# Substitutions in a nanobody against acyl carrier protein

The target is acyl carrier protein from Gammaproteobacteria: MTSIQNQIEELLGTFWDEREIAIASDPTSINDLGAPMDSLTACEAMIDIDVIVGKKVPVEVVIRNGGYESRDQFIQQVTEGVLTYLGKGNE

The starting nanobody, numbered sequentially along its chain: QVQLVESGGGLVRPGGSLRLSCAASGSVSGISARGWYRQAPGKQRELVARILRRGFKIYADSVKGRFTISRDNAKNAVYLQMNSLKPEDTAVYYCNAINALITIEEYWGQGTQVTVSS

Here is the predicted structure of the unmutated complex.
């Protein structure tokens, strides 16, 4: 596992964990569909990811509509989307 | 529009400590990350440590456990505490700031020399 991938995964884990704390403090902040991590909130993590990878990664090709229902889904799908995009950007 | 000024460099013996400071001024509200890079003569500039706006910290493997990045938002300052210094840490250390809101904009200080020598 590369250090870039590990950094992305660690960042996303901390982002999810902070969101869980925020929901516990204000349950009305959960989105209309009841998902713990909505797509708009997930987009905030992309600013930090862009710093880690050193380029702007388009939110629309990485962040799924409807958000994420679990920590593992969030980390896996966002990390995979970012790494896939970076592989294409080398072309 | 972001100005960065480093201080705290100097000469120290192996095993010693130094603390670098970097003050930021100008359009600082958009800064997404602050960090430290270093460059030894004849070598490429390398990332040493970075702190993201939410507090997530990144270190080069060569400095983990010895160096600590921190910040004071009230002073718009970041710090690099360097412990257990080695001759291979000898370099010019540069403060860096990144605005990543729309594009990637990087700002650099002028550098401060750190020399670790017997």
């Amino acid at each position: 596992m590369t250090s870039i991938q590990n950094q992305i995964e660690e960042l996303l884990g901390t982002f999810w964990d902070e969101r869980e704390i925020a929901i516990a403090s204000d349950p009305t902040s959960i989105n209309d569909l009841g998902a713990p991590m909505d797509s708009l909130t997930a987009c905030e993590a992309m600013i930090d990811i862009d710093v880690i990878v050193g380029k702007k990664v388009p939110v629309e090709v990485v962040i799924r509509n409807g958000g994420y229902e679990s920590r593992d889904q969030f980390i896996q799908q966002v990390t995979e989307g970012v790494l896939t995009y970076l592989g294409k950007g080398n072309e | 529009q972001v100005q960065l000024v480093e201080s705290g460099g100097g000469l120290v013996r192996p095993g010693g400590s130094l603390r670098l400071s970097c003050a930021a001024s100008g359009s600082v509200s958009g800064i997404s990350a602050r960090g430290w890079y270093r460059q030894a003569p004849g070598k490429q500039r390398e990332l040493v440590a970075r702190i993201l706006r939410r507090g997530f910290k990144i270190y080069a493997d060569s400095v983990k456990g010895r160096f600590t990045i921190s910040r004071d938002n009230a002073k718009n300052a970041v710090y690099l505490q360097m412990n257990s210094l080695k001759p291979e840490d000898t370099a010019v250390y540069y403060c860096n700031a990144i605005n990543a809101l729309i594009t990637i904009e990087e700002y650099w200080g002028q550098g401060t020399q750190v020399t670790v020598s017997s």

Every structure and outcome here comes from computational prediction, with nothing measured in a laboratory.

Step 1. Leu52Trp+Phe56Met+Ile104Leu alters two CDR2 residues and one in CDR3. Leu52 rests on target Asp48 and Val51, Phe56 on target Glu10 and Leu11, and Ile104 on target Asp50, Gly54 and Lys55. Carrying these substitutions, the binder is predicted to bind better than the starting design and becomes the current lead. Trp52 adds target Leu11 and Ile52 and hydrogen-bonds to the Asp48 backbone, Met56 adds target Gln7, and Leu104 keeps the same partners. Binder Arg53 and Arg54 both gain salt bridges to target Asp48. Fuller coverage of the hydrophobic helix surface may contribute.

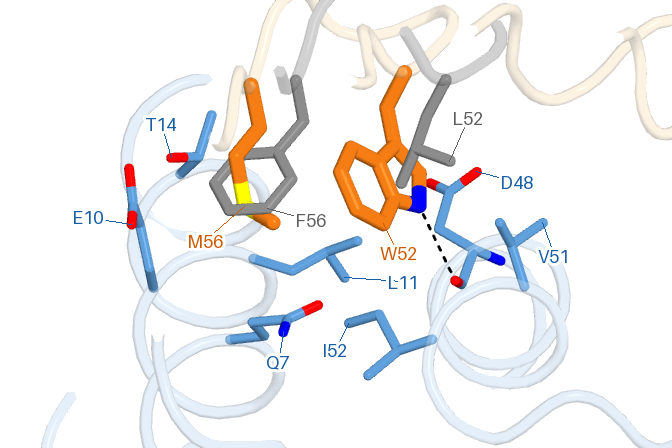
Leu52Trp and Phe56Met near target Gln7, Leu11, Asp48 and Val51, with old side chains gray, new ones orange and target residues blue. Only one of the repeated predictions is pictured each time, with dashes for its possible hydrogen bonds; a bond that most other predictions lack is treated as absent in the text.

Step 2. In Ile58Tyr+Ile98Leu+Ile102Val, CDR2's Ile58 starts against target Met1 and Gln7, while in CDR3 Ile98 meets target Val51 and Ile102 grazes target Lys56. Adding these substitutions should make binding much weaker, so they are dropped. The variant cannot be placed reliably, leaving no contacts to explain the loss.

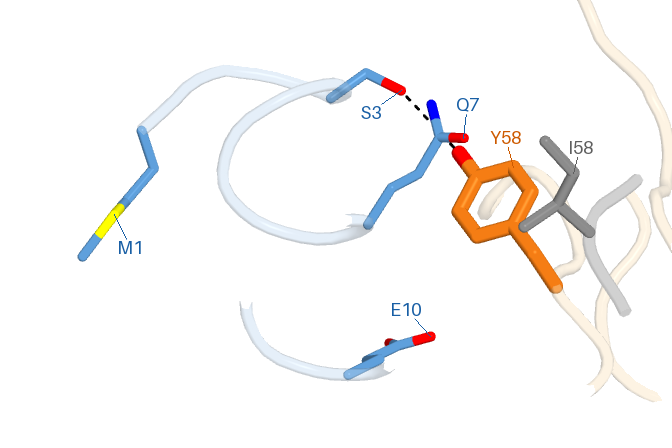
Ile58Tyr beside target Met1, Gln7 and Glu10.

Step 3. Arg54Gly+Ile102Phe+Thr103Ser removes a CDR2 arginine that lies on target Phe15 and forms salt bridges with Glu18, Glu44 and Asp48. The other two residues only brush target Lys56. The variant is predicted to bind more strongly and becomes the current lead. Gly54 hardly reaches the target and the CDR3 contacts stay marginal, but binder Arg53 now lies against target Asp48. Perhaps one arginine settles into this acidic patch better than two neighbors do.

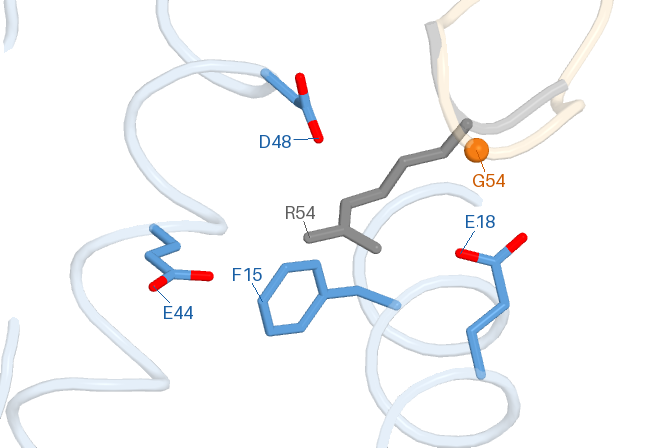
Arg54Gly with target Phe15, Glu18, Glu44 and Asp48.

Step 4. Lys57Arg+Leu101Asn+Ser103Pro replaces Leu101, whose backbone hydrogen-bonds to target Lys56, and two residues that skim target Glu10 and Lys56, respectively. Predicted binding falls sharply, and the lead stands. No dependable pose emerges. Proline restricts the backbone and could distort CDR3, though its effect is not isolated.

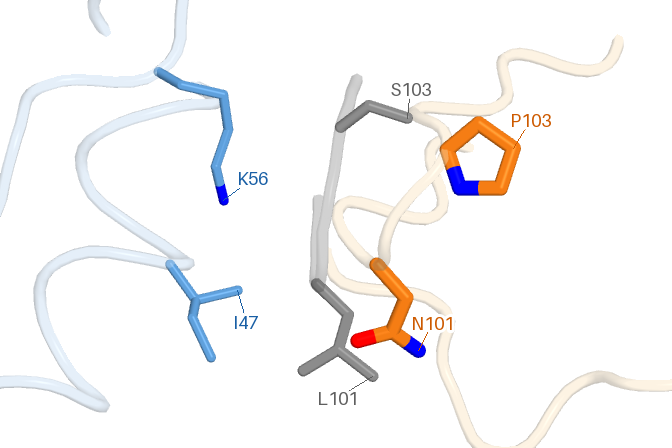
Leu101Asn and Ser103Pro, overlaid on the lead's pose near target Ile47 and Lys56.

Step 5. Arg53Lys+Gly54Gln+Ser103Gly changes two residues with little target contact, along with Arg53, which pairs with target Asp48 and hydrogen-bonds to the Glu44 backbone. The set is expected to lower affinity greatly and is discarded. Gln54 reaches target Thr14, but Lys53 finds no stable partner and binder Leu101 loses its backbone hydrogen bond. Lysine keeps the charge yet lacks arginine's flat group of hydrogen-bond donors, which may matter here.

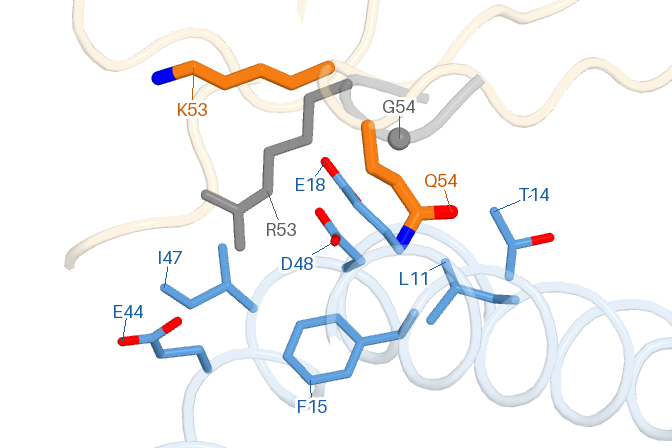
Gly54Gln and Arg53Lys near target Thr14, Glu44 and Asp48.

Step 6. Gly54Arg+Ser103Thr+Leu104Ile restores three starting residues. Of those replaced, only Leu104 makes substantial contact, with target Asp50, Gly54 and Lys55. With this set, the binder is predicted to bind worse than the current lead, which stays. Ile104 adds target Lys56 and Arg54 regains its salt bridges, but binder Arg53 loses its hydrogen bond to target Glu44 and its close fit against Asp48. This supports the idea that the arginines compete.

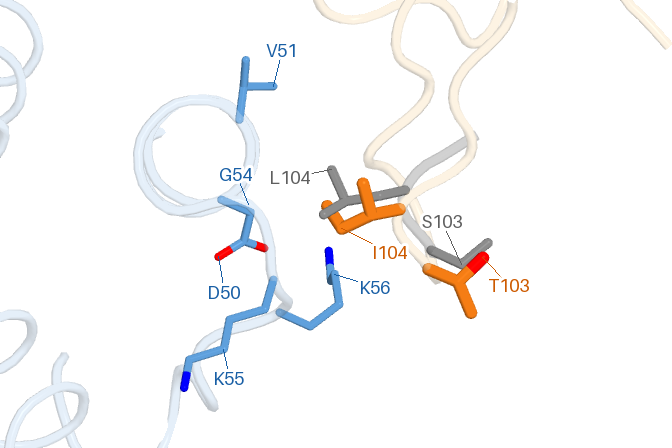
Leu104Ile and Ser103Thr beside target Asp50, Gly54, Lys55 and Lys56.

Step 7. Arg50Gly+Ile58Leu+Leu101Ala involves CDR2's Arg50, which leans on target Val51, Ile58 on target Met1 and Gln7, and Leu101 with its backbone bond to target Lys56. These substitutions should weaken binding greatly and are not kept. The binder's position is uncertain, but trimming two large side chains plausibly removes support from the interface.

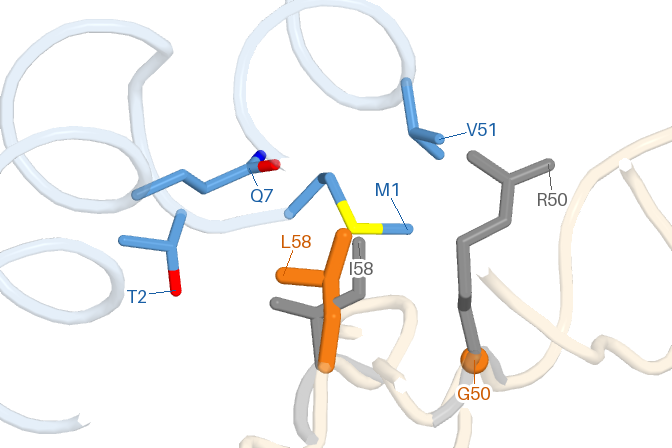
Ile58Leu and Arg50Gly, overlaid on the lead's pose near target Met1, Gln7 and Val51.

Step 8. Arg53Phe+Leu101Phe+Leu104Ile changes the binder's partners for target Glu44 and Asp48, for Lys56, and for Asp50, Gly54 and Lys55, respectively. The variant is predicted to bind far less strongly than the current lead and is set aside. It has no trustworthy pose. Phenylalanine cannot supply Arg53's charge or side-chain hydrogen bonds, which is one possible cause.

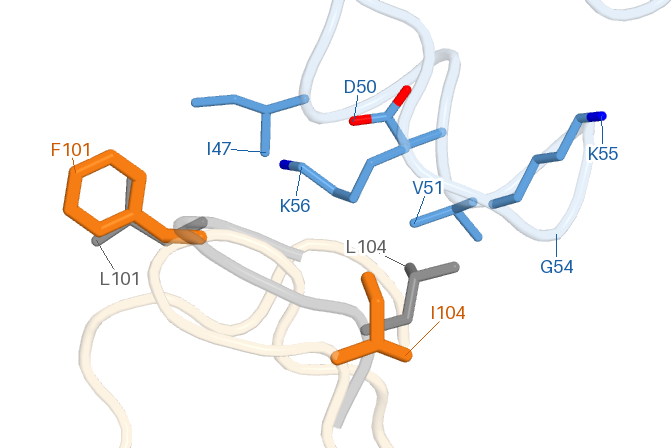
Leu104Ile and Leu101Phe, overlaid on the lead's pose near target Ile47, Asp50 and Lys56.

Step 9. Ser32Val+Tyr59Met+Ile98Asp replaces CDR1's Ser32, lightly touching target Ile47, Asp48 and Val51, Tyr59 at the edge of target Met1, and Ile98 on target Val51. The predicted direction of binding is steeply downward, so the lead is unchanged. No reliable complex is modelled, although a charged aspartate would likely be a poor neighbor for valine.

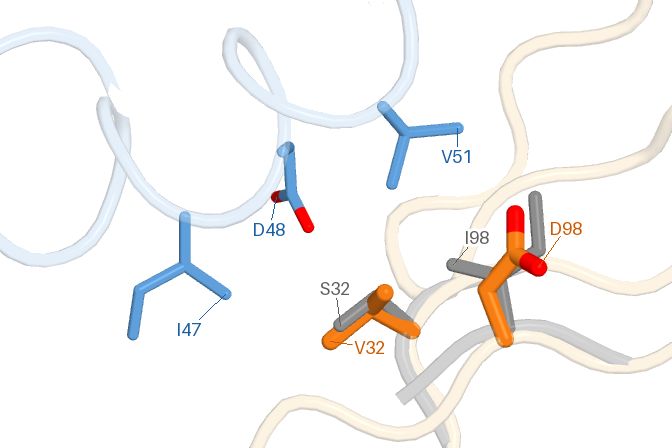
Ser32Val and Ile98Asp, overlaid on the lead's pose near target Ile47, Asp48 and Val51.

Step 10. Ser32Pro+Phe102Trp+Ser103Asp changes three marginal contacts: Ser32 near target Ile47, Asp48 and Val51, and the CDR3 pair near target Lys56. The set is expected to leave affinity about the same, and the lead is retained. Pro32 sits more snugly against its three neighbors, while Trp102 and Asp103 stay peripheral. That probably explains why added bulk and charge are tolerated there.

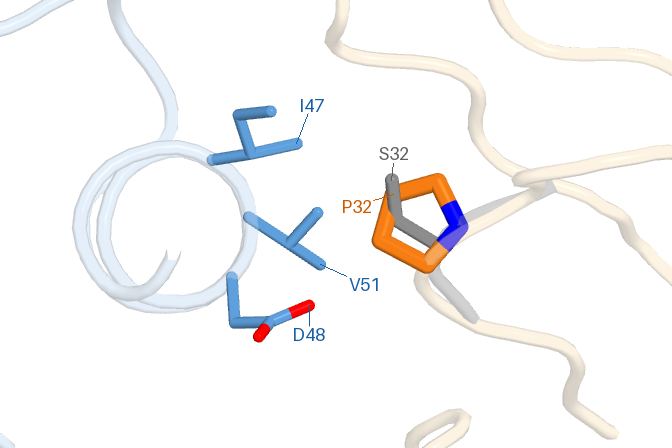
Ser32Pro against target Ile47, Asp48 and Val51.

Step 11. Ser32Thr+Trp52Thr+Arg53Thr places threonine at the lightly engaged Ser32, at Trp52 on target Leu11, Asp48, Val51 and Ile52, and at Arg53 on target Glu44 and Asp48. Carrying them, the binder is predicted to bind far worse, and they are dropped. Its placement is unresolved, but threonine is probably too short to replace either CDR2 side chain.

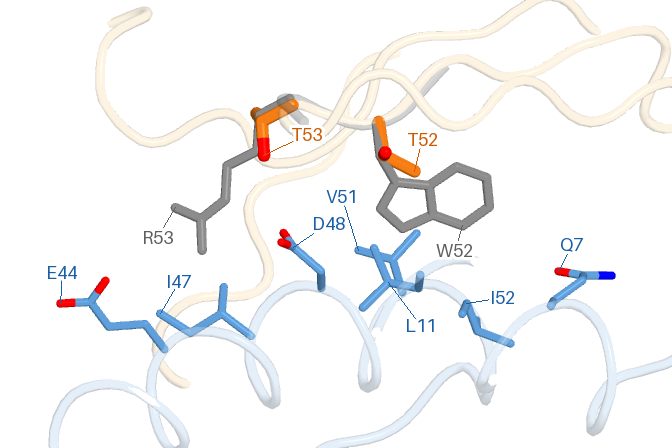
Trp52Thr and Arg53Thr, overlaid on the lead's pose near target Leu11, Glu44, Asp48 and Val51.

Step 12. Gly54Arg+Tyr59Trp+Leu104Phe enlarges Gly54, just reaching target Thr14 and Glu18, Tyr59 near target Met1, and Leu104 on target Asp50, Gly54 and Lys55. This should make binding weaker, so the lead stays. Trp59 and Phe104 keep the old contacts, while binder Ile58 loses target Gln7. Arg54 bridges to target Glu18 and Asp48, and Arg53 gives up the same contacts as in step 6, again suggesting competition.

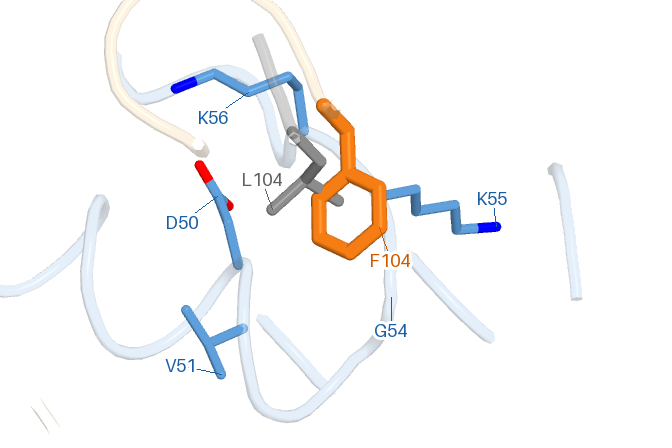
Leu104Phe beside target Asp50, Gly54 and Lys55.

Step 13. Arg53Lys+Ile58Trp+Tyr59Asp alters Arg53 at target Glu44 and Asp48, Ile58 at target Met1 and Gln7, and Tyr59 near Met1. The variant is predicted to bind much less strongly and is not kept. The pose shifts: Trp58 hydrogen-bonds to target Glu10, binder Met56 slides toward target Thr14 and Glu18, and Lys53 and Asp59 hold no lasting contact. The new bond apparently cannot offset the lost anchors.

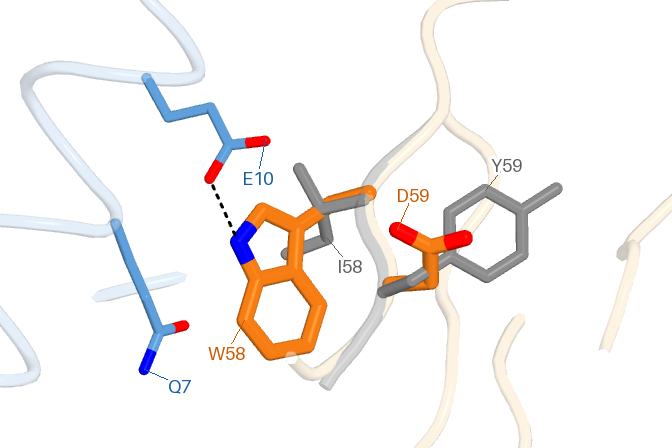
Ile58Trp and Tyr59Asp near target Gln7 and Glu10, with the old binder overlaid on the new pose.

Step 14. Ser32Asn+Met56Leu+Ala100Arg replaces the marginal Ser32, Met56 on target Gln7, Glu10 and Leu11, and CDR3's Ala100, whose backbone bonds to target Lys56. Predicted binding drops steeply, and the lead stands. Without a credible pose the cause is open, though arginine would bring bulk and positive charge close to target lysines.

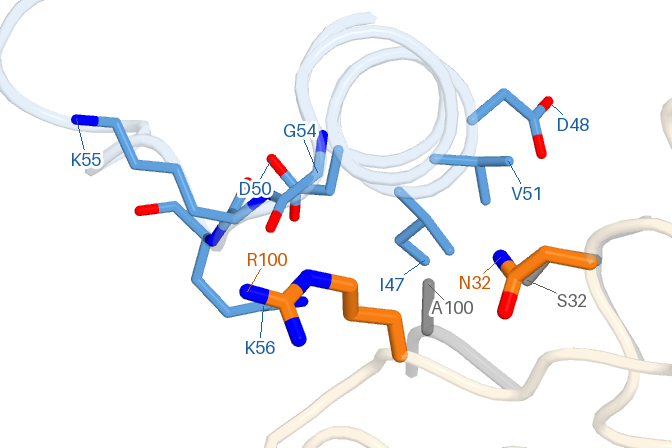
Ala100Arg and Ser32Asn, overlaid on the lead's pose near target Val51, Lys55 and Lys56.

Step 15. Trp52Leu+Gly54Glu+Phe102Leu changes Trp52, which covers target Leu11, Asp48, Val51 and Ile52, and two residues that scarcely reach the target. The set is expected to raise affinity and becomes the current lead. Leu52 covers the same four residues without tryptophan's hydrogen bond, and Leu102 stays peripheral. Glu54 lies on target Leu11 and Phe15, forms a salt bridge with Arg19 and makes a backbone hydrogen bond to Asp48. Binder Arg53 trades its earlier contacts for its own backbone bond to target Asp48, and joins Leu101 against target Ile47. This arrangement seems to outweigh Glu54's closeness to the like charges of target Glu18 and Asp48.

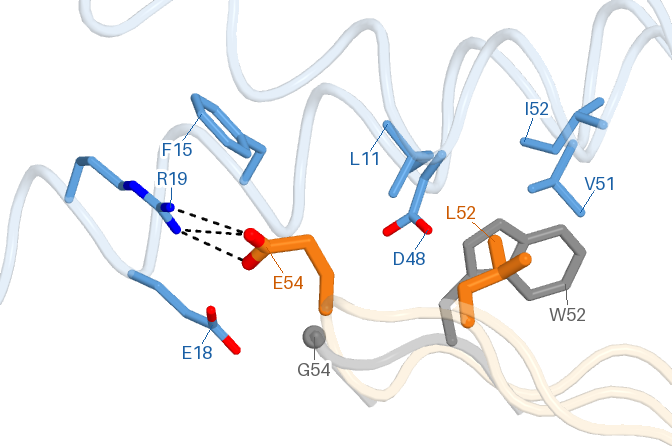
Trp52Leu and Gly54Glu among target Leu11, Phe15, Arg19, Asp48 and Val51.

Step 16. Ser32Ile+Arg50Phe+Glu54Gln replaces Ser32 near target Ile47 and Val51, Arg50 on Val51, and Glu54, the partner of target Arg19. With these, the binder is predicted to bind far worse than the current lead, which stays. No pose is dependable. Neutral glutamine cannot keep the salt bridge, but the two bulky hydrophobic substitutions could matter as much.

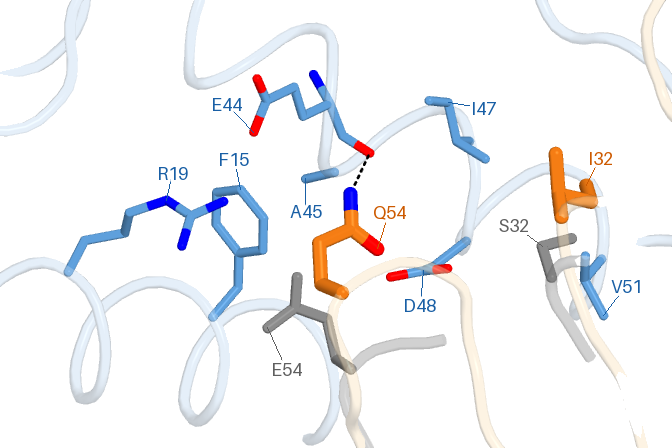
Glu54Gln and Ser32Ile near target Phe15, Arg19, Ile47 and Val51.

Step 17. Leu52Ile+Ile98Leu+Ser103Phe swaps isomers at two residues touching target Val51 and enlarges Ser103 near target Lys56. These substitutions should weaken binding greatly and are discarded. The complex is too uncertain to show why. Ile98Leu also appears in step 2, hinting that branching matters as well as hydrophobicity.

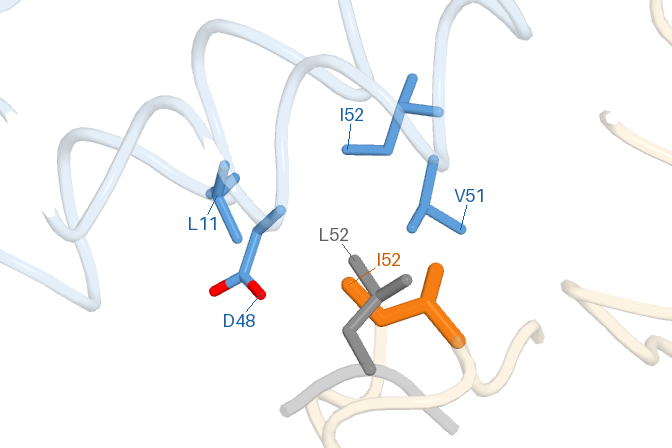
Leu52Ile with target Leu11, Asp48, Val51 and Ile52.

Step 18. Leu52His+Glu54Tyr+Ile58Leu changes Leu52 on the target's Leu11 and Val51 patch, Glu54 at target Phe15 and Arg19, and Ile58 at target Met1 and Gln7. The variant is predicted to bind far less strongly and is dropped. It docks differently, with His52 hydrogen-bonded to target Asp48, Tyr54 reaching target Ala22 and Thr41, and Leu58 moving to Asp48. Polar histidine may suit the hydrophobic patch poorly.

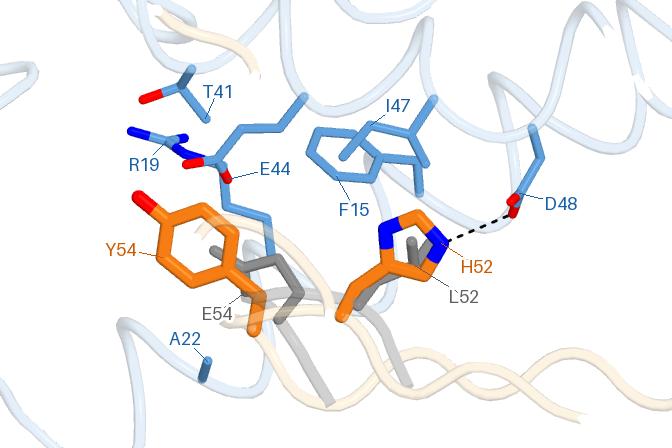
Glu54Tyr and Leu52His near target Phe15, Arg19 and Asp48, with the old binder overlaid on the new pose.

Step 19. Ser32Gly+Glu54Arg+Ile58Phe trims Ser32 near target Ile47 and Val51, reverses the charge facing target Arg19, and enlarges Ile58 on target Met1 and Gln7. Predicted binding moves sharply downward, so the lead stands. Gly32 disengages, Phe58 moves to target Glu10, and Arg54 pairs with target Glu18 and Glu44. Binder Leu52 loses target Val51, Arg53 its backbone bond, and Met56 target Gln7. The new salt bridges seem to come at the expense of CDR2's overall fit.

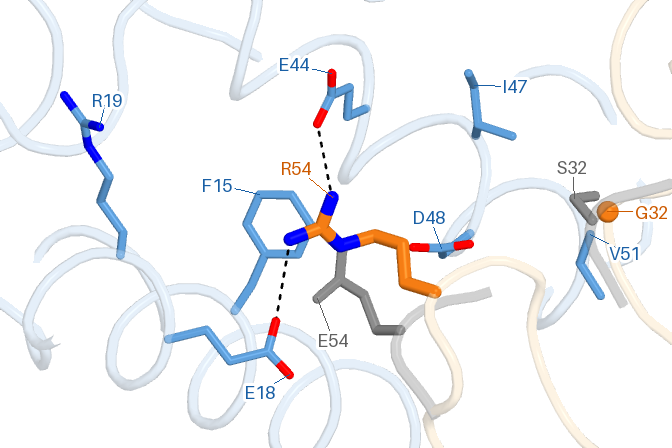
Glu54Arg and Ser32Gly near target Glu18, Arg19, Glu44 and Val51.

The best design overall comes from step 15. It carries Arg54Glu+Phe56Met+Ile102Leu+Thr103Ser+Ile104Leu relative to the start, has a confidently modelled interface, and is predicted to bind far better.

Its sequence: QVQLVESGGGLVRPGGSLRLSCAASGSVSGISARGWYRQAPGKQRELVARILREGMKIYADSVKGRFTISRDNAKNAVYLQMNSLKPEDTAVYYCNAINALLSLEEYWGQGTQVTVSS

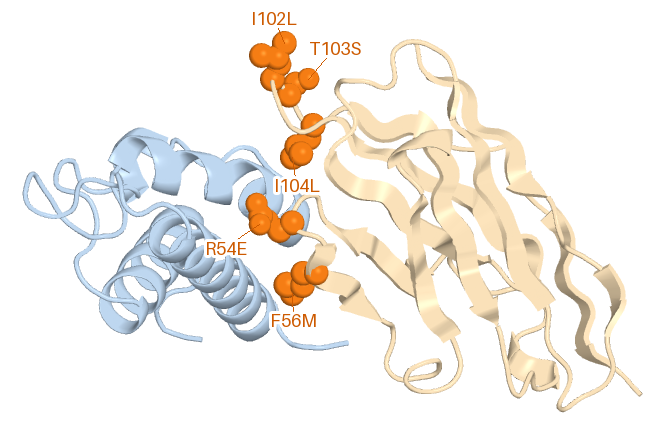
The final complex, with the target pale blue, the binder pale orange and side chains that differ from the start as orange spheres.

The predictions favor a binder that surrounds target Val51 with Ala33, Arg50, Leu52, Ile98 and Leu104. Binder position 52 suits leucine or tryptophan, reaching across to target Leu11 and Ile52. Met56 and Ile58 cover the start of the target chain around Gln7, while Arg53 and Leu101 meet target Ile47. Position 54 does best in these models as glutamate, paired with target Arg19. Backbone hydrogen bonds from binder Arg53 and Glu54 to target Asp48, and from Ala100 to target Lys56, complete the fit, while positions 102 and 103 look more permissive.

The predictions disfavor a second arginine beside binder Arg53, despite the acidic surface, and short or polar residues at position 52. Every variant replacing binder Arg50, Arg53, Ile58, Ile98 or Leu101 is predicted to bind far worse, even with conservative swaps. Because substitutions always come in groups, these are positions to treat cautiously rather than proven individual requirements.